This target is the YCII-related domain-containing protein from Bacteria.

Target sequence: MPEYAIVYHNAKMPDTPEEGAAHRQNWQEWIDGLGDAIVNPGTPFGPSKIVSSDGVSDATPNGLKGFAIVKAADFEEAIEIAKGDPYLRFGAVEVAELMKMG
Starting binder, a 92-residue minibinder: SKEKKKLIKKLVKDFKVFIEFVIFSPGLFSEEEILEFFENYYGKVLEGVEQKDELIKELSKIFEKVLESENKEELKEEFIEEFKEVAEKILN

Structure prediction before any mutation:
Amino acid sequence: MPEYAIVYHNAKMPDTPEEGAAHRQNWQEWIDGLGDAIVNPGTPFGPSKIVSSDGVSDATPNGLKGFAIVKAADFEEAIEIAKGDPYLRFGAVEVAELMKMG
Amino acid sequence: SKEKKKLIKKLVKDFKVFIEFVIFSPGLFSEEEILEFFENYYGKVLEGVEQKDELIKELSKIFEKVLESENKEELKEEFIEEFKEVAEKILN
């Protein structure tokens, strides 16, 4: 079954500390509901840098805040999974298929 | 007084929620952004309280310790107790 990365971009500050604190439970419920579709629930990233032949620069305006890996029958199903991600209250996510090498 | 006791209880309850928020959002926001959020929140909660500015100043110092800590969950109760003691000192 194809695998898809969900990559987390910058988040806005929640409106209240309660809203922010509730995210852990909402995230756990979303993960639990996905069951075997979760390949890797991921981890937050620390600060990131861009490395190119021109040098080292700060992260892009979108940010690079974390990831998860899910399996889905196709890209449209992966998008539907991402639409349920509680992170969307705070920021955008980017979905891309993990292509097999060779 | 009962009003002061009730206010301190609310301040401490909300501080616990701020600690939980920080623990579960590593890397999402800078310490400066989180501190501003904290100060704006307590600015609203303490509106009309005579000691508002002193409270925000001194309680923010404690929250800065939380933000800088590598062991937030382990030290949570110590931060909460320090917060409560400082709030009581200023309000009493």

Every structure and every binding effect described here is a computational prediction; none of it has been measured in a laboratory.

Round 1 starts from the design above, which is the current lead, and makes three mutations on the binder's second helix: I34V, F37T and Y41A. Before the change, Phe37 lies against a run of target residues, Met13, Pro14, Asp15, Thr16 and Pro17. Tyr41 rests on the target's Pro17, and Ile34 only grazes Met13. With I34V, F37T and Y41A, the association of this binder with the target is predicted to deteriorate badly. The model gives no reliable placement for the variant, so there are no new contacts to read. A likely reason is lost nonpolar surface, since all three side chains get smaller and Thr is also more polar than Phe, but the round cannot say which mutation matters most. The starting design remains the lead.

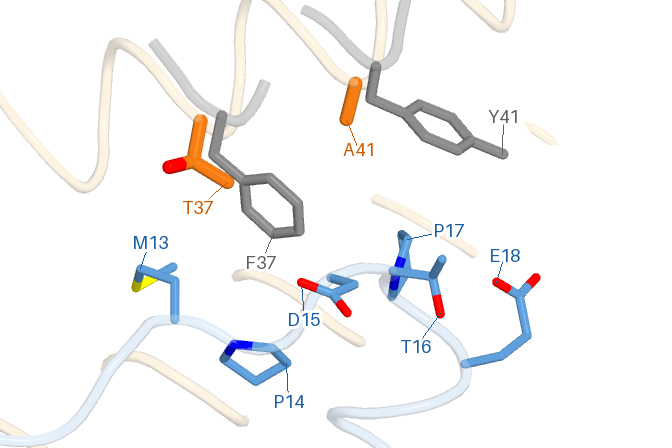
Close-up of F37T and Y41A, with the old side chains in gray, the new ones in orange and the target's Met13, Pro14, Asp15, Thr16, Pro17 and Glu18 in blue. Dashes in these pictures mark polar contacts in a single prediction; the description keeps to bonds found in a majority of the models.

Round 2 pairs L28M, in the loop after the binder's first helix, with I34L on helix 2. Leu28 sits against the target's Lys65 and Tyr87, while Ile34 has only its slight touch on Met13. Computed against the current lead, L28M with I34L is positive for binding, by a plain margin. Met28 still covers Tyr87, and its backbone now hydrogen-bonds to the target's Lys65. Leu34 makes a fuller contact with Met13. Both new residues stay nonpolar, which probably suits the nonpolar and aromatic surfaces they face, though the gain cannot be divided between them. The design with Met28 and Leu34 becomes the current lead.

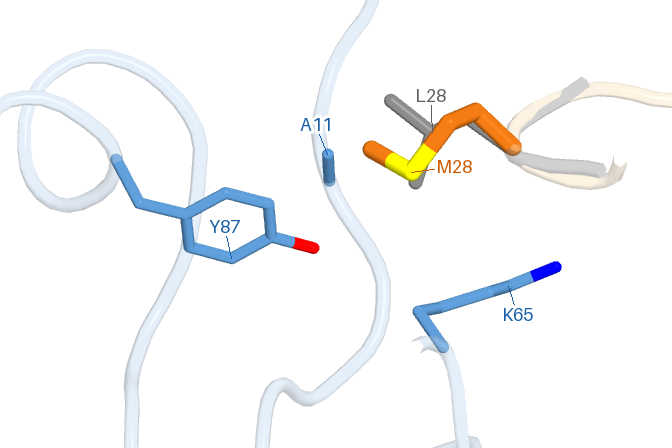
Close-up of L28M, with the target's Ala11, Lys65 and Tyr87.

Round 3 stays in the loop with P26G and F29Y. Pro26 packs against the target's Pro44, and Phe29 covers Ala11, Lys12, Met13 and Pro14. When P26G and F29Y are modeled together, the complex with the target is destabilized, a plain predicted loss. Gly26 has no steady contact with the target. Tyr29 gains a side-chain hydrogen bond to the backbone of Lys12, but of its former packing only Met13 remains. Gly27, between the two, also loses its backbone hydrogen bond to Lys65. The likely lesson is that one new polar contact does not make up for the nonpolar contact given away. The lead is unchanged.

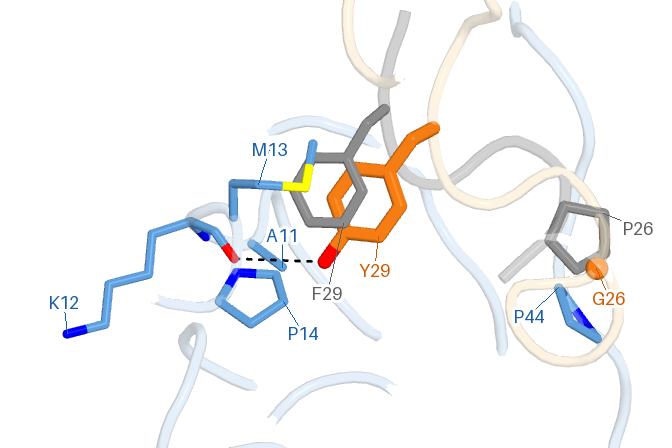
Close-up of F29Y and P26G, with the target's Ala11, Lys12, Met13, Pro14 and Pro44.

Round 4 replaces two aromatic residues with aliphatic ones: F24I on helix 1 and F29L in the loop. Phe24 packs on the target's Arg24, and Phe29 holds its place over Ala11, Lys12, Met13 and Pro14. Following F24I and F29L, the binder–target complex shows impaired predicted binding, and the drop is large. No trustworthy pose comes out, so the new contacts are unknown. Both replacements remain nonpolar, so greasiness alone is probably not enough here; the broad, flat face of an aromatic ring may count as well. Which position costs more stays open, and the lead stands.

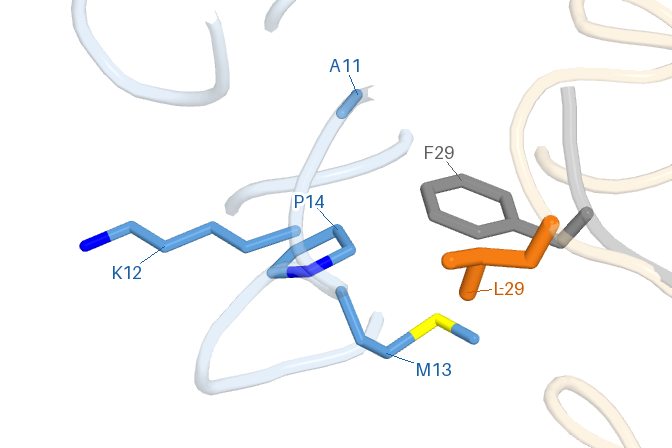
Close-up of F29L, the variant laid onto the earlier design's pose, with the target's Ala11, Lys12, Met13 and Pro14.

Round 5 combines D14H on helix 1 with F37V on helix 2. Asp14 sits near the target's Glu18, two negative charges side by side, which looks like a flaw worth removing. Phe37 still spans Met13 through Pro17. The binder carrying D14H and F37V underperforms the current lead in predicted binding, and by a wide margin. Again the model settles on no dependable pose. Val is nonpolar but much smaller than Phe, so lost surface at position 37 is a reasonable suspect. Whether relieving the charge clash helps at all cannot be told from this pair. The lead is kept.

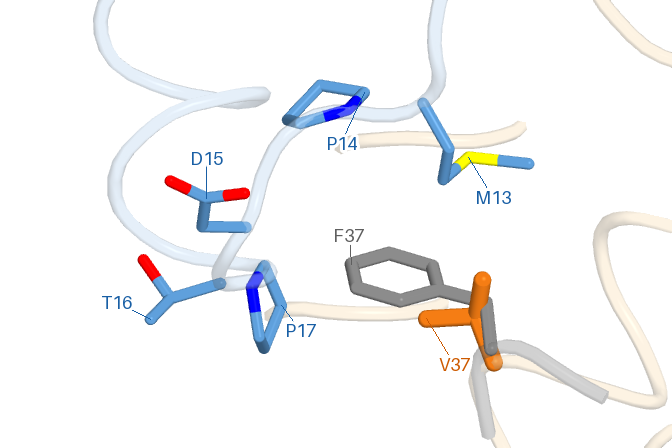
Close-up of F37V, with the target's Met13, Pro14, Asp15, Thr16 and Pro17.

Round 6 keeps both positions aromatic: F21Y on helix 1 and F37W on helix 2. Phe21 packs on the target's Met13, Pro14, Gly20 and Ala21, and Phe37 on Met13 through Pro17. With F21Y and F37W, the association of this binder with the target is predicted to deteriorate, again by a lot. Tyr21 keeps Pro14 and Gly20 but drops Met13 and Ala21. Trp37 gains a side-chain hydrogen bond to the backbone of Pro14, yet no longer packs on Asp15 or Thr16. Nearby, Val17 loses Glu18 and Phe29 loses Pro14. Larger or more polar rings seem to fit less well than plain Phe at these sites. The lead does not change.

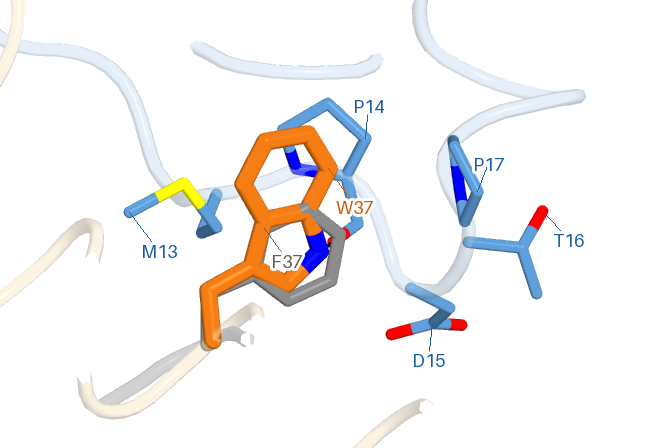
Close-up of F37W, with the target's Met13, Pro14, Asp15, Thr16 and Pro17.

Round 7 brings in three mutations: F18N on helix 1, M28S in the loop and E33D on helix 2. Phe18 rests on the target's Pro17. Met28 covers Tyr87 while its backbone bonds to Lys65, and Glu33 just brushes Met13. Computed against the current lead, F18N, M28S and E33D together are negative for binding, with a large predicted loss. No believable pose is available for the variant. Two nonpolar side chains give way to small polar ones, which probably strips packing from Pro17 and Tyr87. E33D keeps the charge and shortens the side chain, so it is a less obvious culprit, but the round does not clear it. The lead carries on.

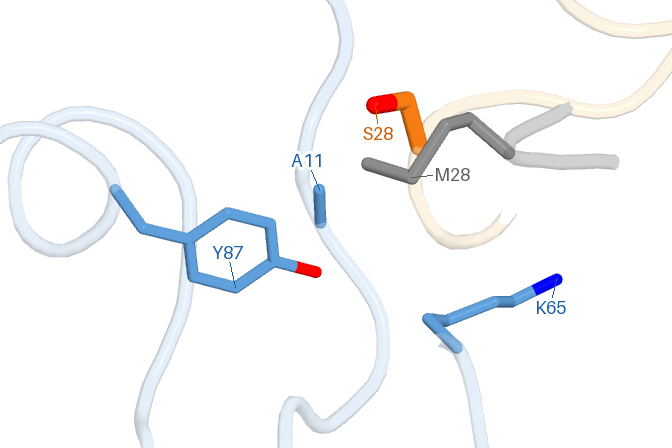
Close-up of M28S, the variant laid onto the earlier design's pose, with the target's Ala11, Lys65 and Tyr87.

Round 8 tries F37W again, this time beside F18M on helix 1. Phe18 has its single partner, the target's Pro17, and Phe37 has its five-residue stretch. When F18M and F37W are modeled, the complex with the target is destabilized, plainly though less severely than in round 6. Met18 still packs on Pro17. Trp37 repeats its side-chain hydrogen bond to the backbone of Pro14, but keeps packing only on Met13 and Pro14. Val17 again loses Glu18, and Phe29 again loses Pro14. Since Trp37 accompanies a loss with two different partners, its bulk is a fair suspect, though never tested alone. The lead holds its place.

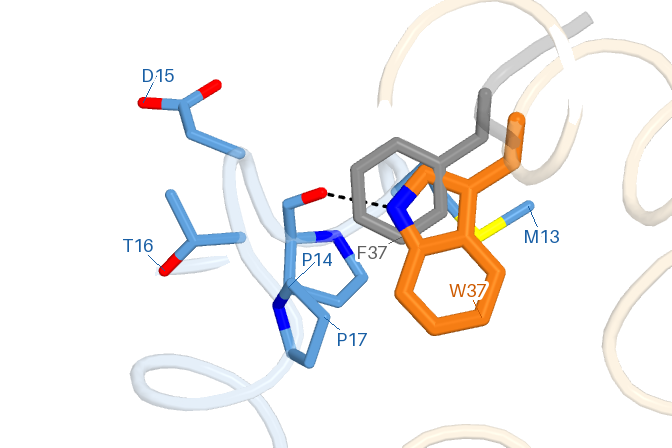
Close-up of F37W, with the target's Met13, Pro14, Asp15, Thr16 and Pro17.

Round 9 makes two small additions: V17I on helix 1 and G27A in the loop. Val17 packs on the target's Pro17 and Glu18, and Gly27 offers its backbone to Lys65 in a hydrogen bond. Following V17I and G27A, the binder–target complex shows impaired predicted binding, and the effect is large. Ile17 keeps both of its contacts. Ala27 merely grazes Phe45 and Lys65, and the backbone hydrogen bond is gone. Even one added methyl group may be unwelcome at position 27, but these modest contact changes do not fully explain so big a fall. The lead remains as it was.

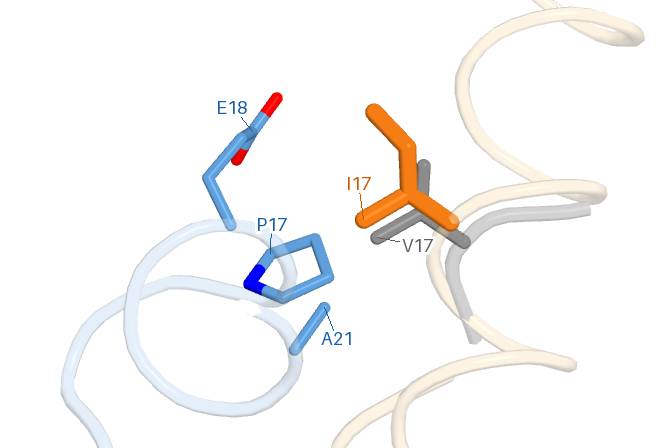
Close-up of V17I, with the target's Pro17, Glu18 and Ala21.

Round 10 puts a charged side chain at the same glycine, G27E, together with F18I on helix 1. As before, Phe18 touches the target's Pro17 and Gly27 bonds to Lys65 through its backbone. The binder carrying F18I and G27E underperforms the current lead in predicted binding, by a wide margin. Ile18 still packs on Pro17. Glu27 lies against Pro44, and its backbone bond to Lys65 is lost. Met28 loses its own bond to Lys65 while picking up His23 and Phe90, and Phe37 lets go of Asp15. A side chain at position 27 probably disturbs how the loop sits, here as with Ala. The lead survives.

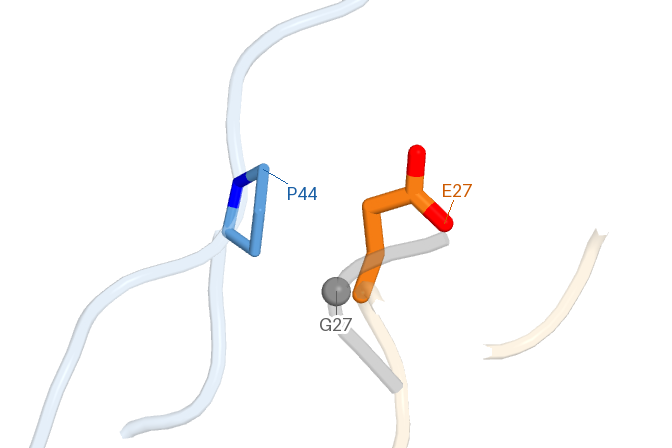
Close-up of G27E, the old binder laid onto the new pose, with the target's Pro44.

Round 11 pairs F21N on helix 1 with M28I in the loop. Phe21 packs on the target's Met13, Pro14, Gly20 and Ala21; Met28 covers Tyr87 and bonds to Lys65 through its backbone. With F21N and M28I, the association of this binder with the target is predicted to deteriorate, by a plain margin. Asn21 swaps all that packing for one side-chain hydrogen bond to the backbone of Pro17. Ile28 keeps the backbone bond but loses Tyr87. Tyr41 gains Thr16, while Val17 loses Glu18, Pro26 loses Pro44 and Gly27 loses its bond to Lys65. A small polar side chain is probably a poor trade for Phe on this nonpolar patch. The lead is retained.

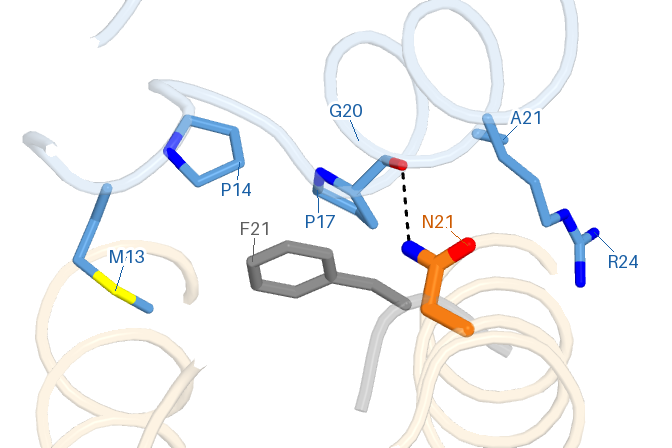
Close-up of F21N, with the target's Met13, Pro14, Pro17, Gly20, Ala21 and Arg24.

Round 12 changes one ring on each of two helices: F24H on helix 1 and Y41F on helix 2. Phe24 packs on the target's Arg24, and Tyr41 on Pro17. Computed against the current lead, F24H with Y41F is flat for binding. His24 still packs on Arg24, and Phe41 on Pro17. Phe21 adds Pro17, and Met28 adds His23 and Phe90, but Gly27 and Met28 both lose their backbone bonds to Lys65. Gains and losses may roughly cancel, and the loss of those bonds is evidently not always costly in the predictions. The variant offers no advantage, so neither mutation is carried forward.

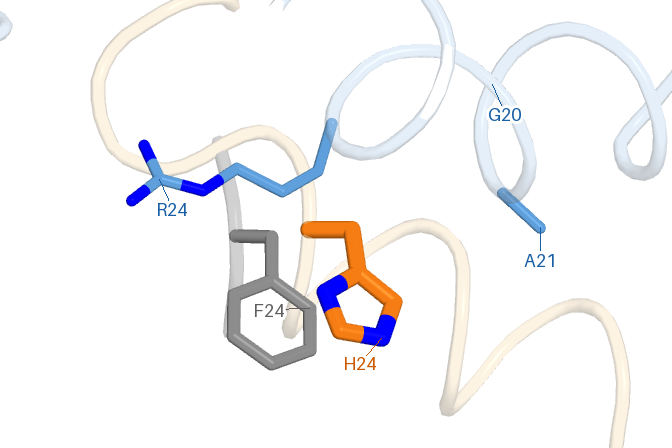
Close-up of F24H, with the target's Gly20, Ala21 and Arg24.

Round 13 enlarges two rings, F24W on helix 1 and F29W in the loop. Phe24 packs on the target's Arg24, and Phe29 on Ala11, Lys12, Met13 and Pro14. When F24W and F29W are modeled, the complex with the target is destabilized, a plain predicted loss. Trp24 still packs on Arg24. Trp29 keeps Ala11, Met13 and Pro14 and adds a side-chain hydrogen bond to the backbone of Ala11, but loses Lys12. Pro26 comes away from Pro44, and Gly27 loses its bond to Lys65. Extra bulk may push the loop out of its preferred place. The lead stays put.

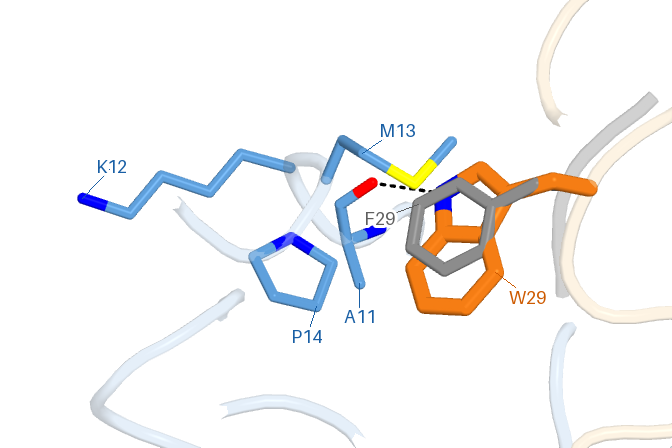
Close-up of F29W, with the target's Ala11, Lys12, Met13 and Pro14.

Round 14 carries E20Y and F24D on helix 1, plus M28I in the loop. Glu20 barely reaches the target's Ala21, Phe24 packs on Arg24, and Met28 has Tyr87 and its backbone bond to Lys65. Placing an acid opposite an arginine looks sensible on paper. Following E20Y, F24D and M28I, the binder–target complex shows impaired predicted binding, and severely so. Asp24 does form a salt bridge with the target's Arg24, along with a backbone hydrogen bond. Ile28 reaches His23, Tyr87 and Phe90, and Phe29 adds Phe90. Yet Tyr20 finds no steady partner, Pro26 loses Pro44, and the backbone bonds of residues 27 and 28 to Lys65 vanish. The salt bridge apparently does not repay what is lost around it. The lead is untouched.

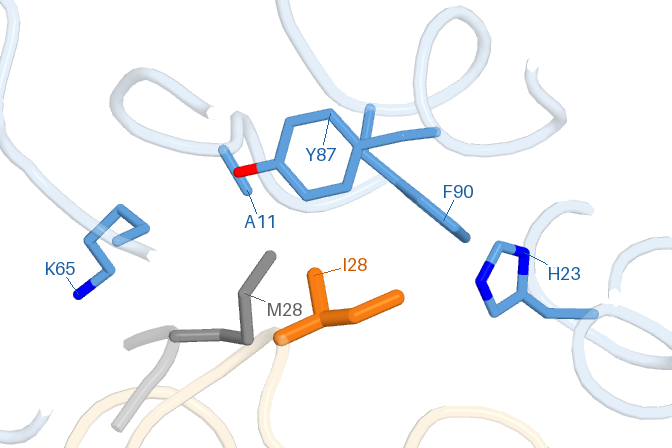
Close-up of M28I, with the target's Ala11, His23, Lys65, Tyr87 and Phe90.

Round 15 makes V17D and E20Q on helix 1 and I80V on helix 4. Val17 packs on the target's Pro17 and Glu18, Glu20 just reaches Ala21, and Ile80 has no steady contact with the target. The binder carrying V17D, E20Q and I80V outperforms the current lead in predicted binding, by a plain margin. Asp17 packs on Pro17, Glu18 and Ala21, and Gln20 still only grazes Ala21. Asp14 moves from its uneasy spot near Glu18 onto Pro17, Met28 adds Ala11, and Tyr41 adds Thr16, while Phe29 gives up Pro14. An acid beside Glu18 is not an obvious improvement, and the contacts do not settle why the set does well. All three mutations enter the new lead.

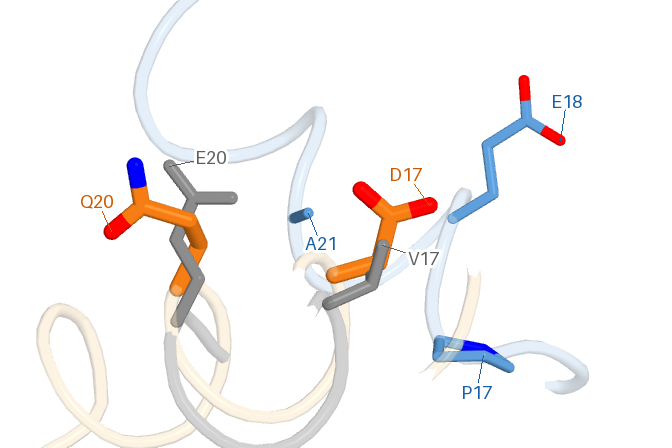
Close-up of V17D and E20Q, with the target's Pro17, Glu18 and Ala21.

Round 16 adds nonpolar bulk with Q20F on helix 1 and P26V and G27I in the loop. Gln20 grazes the target's Ala21, Pro26 packs on Pro44, and Gly27 holds its backbone bond to Lys65. With Q20F, P26V and G27I, the association of this binder with the target is predicted to deteriorate strongly. Phe20 does gain packing on Ala21 and Arg24. But Val26 finds no steady contact, Ile27 takes over Pro44 without the bond to Lys65, and Met28 loses Ala11 and Lys65. The better contact at position 20 probably cannot offset a disturbed loop. The lead is not replaced.

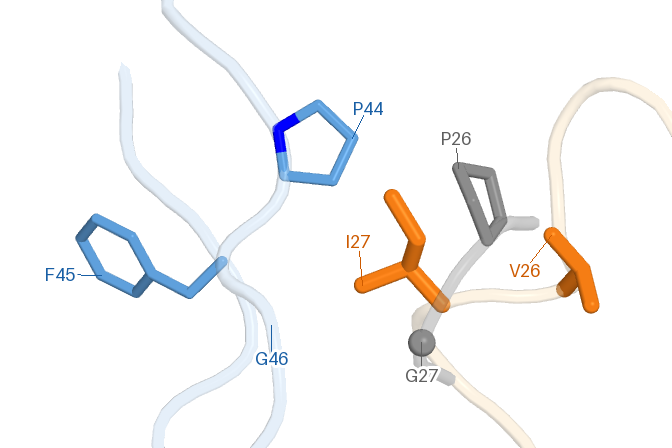
Close-up of G27I and P26V, with the target's Pro44, Phe45 and Gly46.

Round 17 joins I23A on helix 1 to M28W in the loop. Ile23 has no steady contact with the target. Met28 packs on Ala11, Lys65 and Tyr87, and its backbone bonds to Lys65. Computed against the current lead, I23A with M28W is positive for binding, by a plain margin. Trp28 keeps Ala11, Tyr87 and the backbone bond, and adds His23 and Phe90. Gln20 now packs on Arg24, and Phe24 adds His23 and Trp27. A large aromatic side chain probably suits this patch of rings, though I23A came along and its share is unknown. Both mutations join the lead.

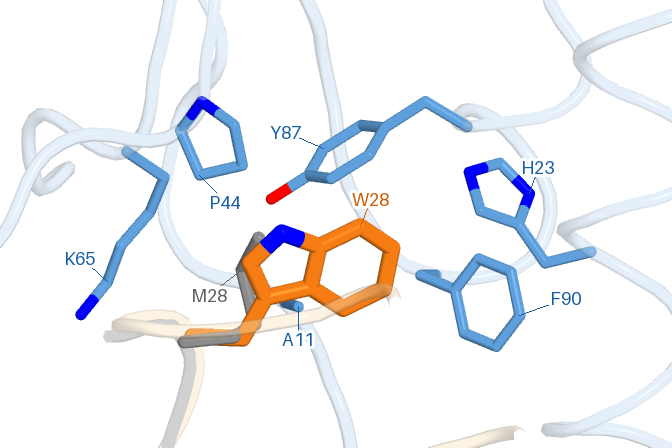
Close-up of M28W, with the target's Ala11, His23, Pro44, Lys65, Tyr87 and Phe90.

This last lead is the best design overall, predicted to bind far better than the starting one. It differs from the start by V17D, E20Q, I23A, L28W, I34L and I80V.

Final binder sequence: SKEKKKLIKKLVKDFKDFIQFVAFSPGWFSEEELLEFFENYYGKVLEGVEQKDELIKELSKIFEKVLESENKEELKEEFVEEFKEVAEKILN

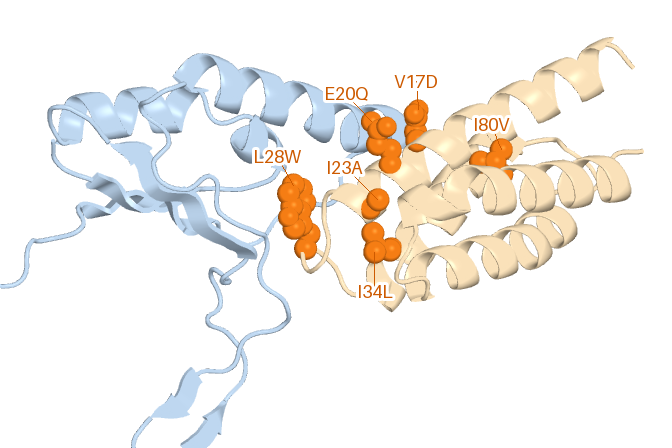
The whole final complex, with the target in pale blue, the binder in pale orange and the side chains that differ from the start as orange spheres.

What does this target want from a binder? The predictions favor a nonpolar, largely aromatic surface. Phe21, Phe29 and Phe37 cover the target stretch from Ala11 to Pro17, with Phe21 also reaching Gly20. Every substitution tried at these three, whether smaller, more polar or bulkier, came with a predicted loss, always alongside another mutation. Phe is the safest choice there, and Leu34 supports it against Met13.

Position 28 favors a large nonpolar side chain facing His23, Tyr87 and Phe90: Trp is in the best design, Met served earlier, and Ser and Ile appeared only in losing sets. Position 24 favors an aromatic ring on Arg24; His held level, while Ile, Trp and Asp came with losses. Position 18 needs contact with Pro17, and Phe remains the best supported choice.

In the loop, keep Pro26 against Pro44 and leave Gly27 without a side chain, since Ala, Glu and Ile there all came with large predicted losses. Position 41 does well with a ring on Pro17, either Tyr or Phe. Asp17 and Gln20 belong to a successful set, but their separate value is unproven.

Above all, avoid trading broad nonpolar contact for a single hydrogen bond or salt bridge: the predictions repeatedly fail to reward that exchange.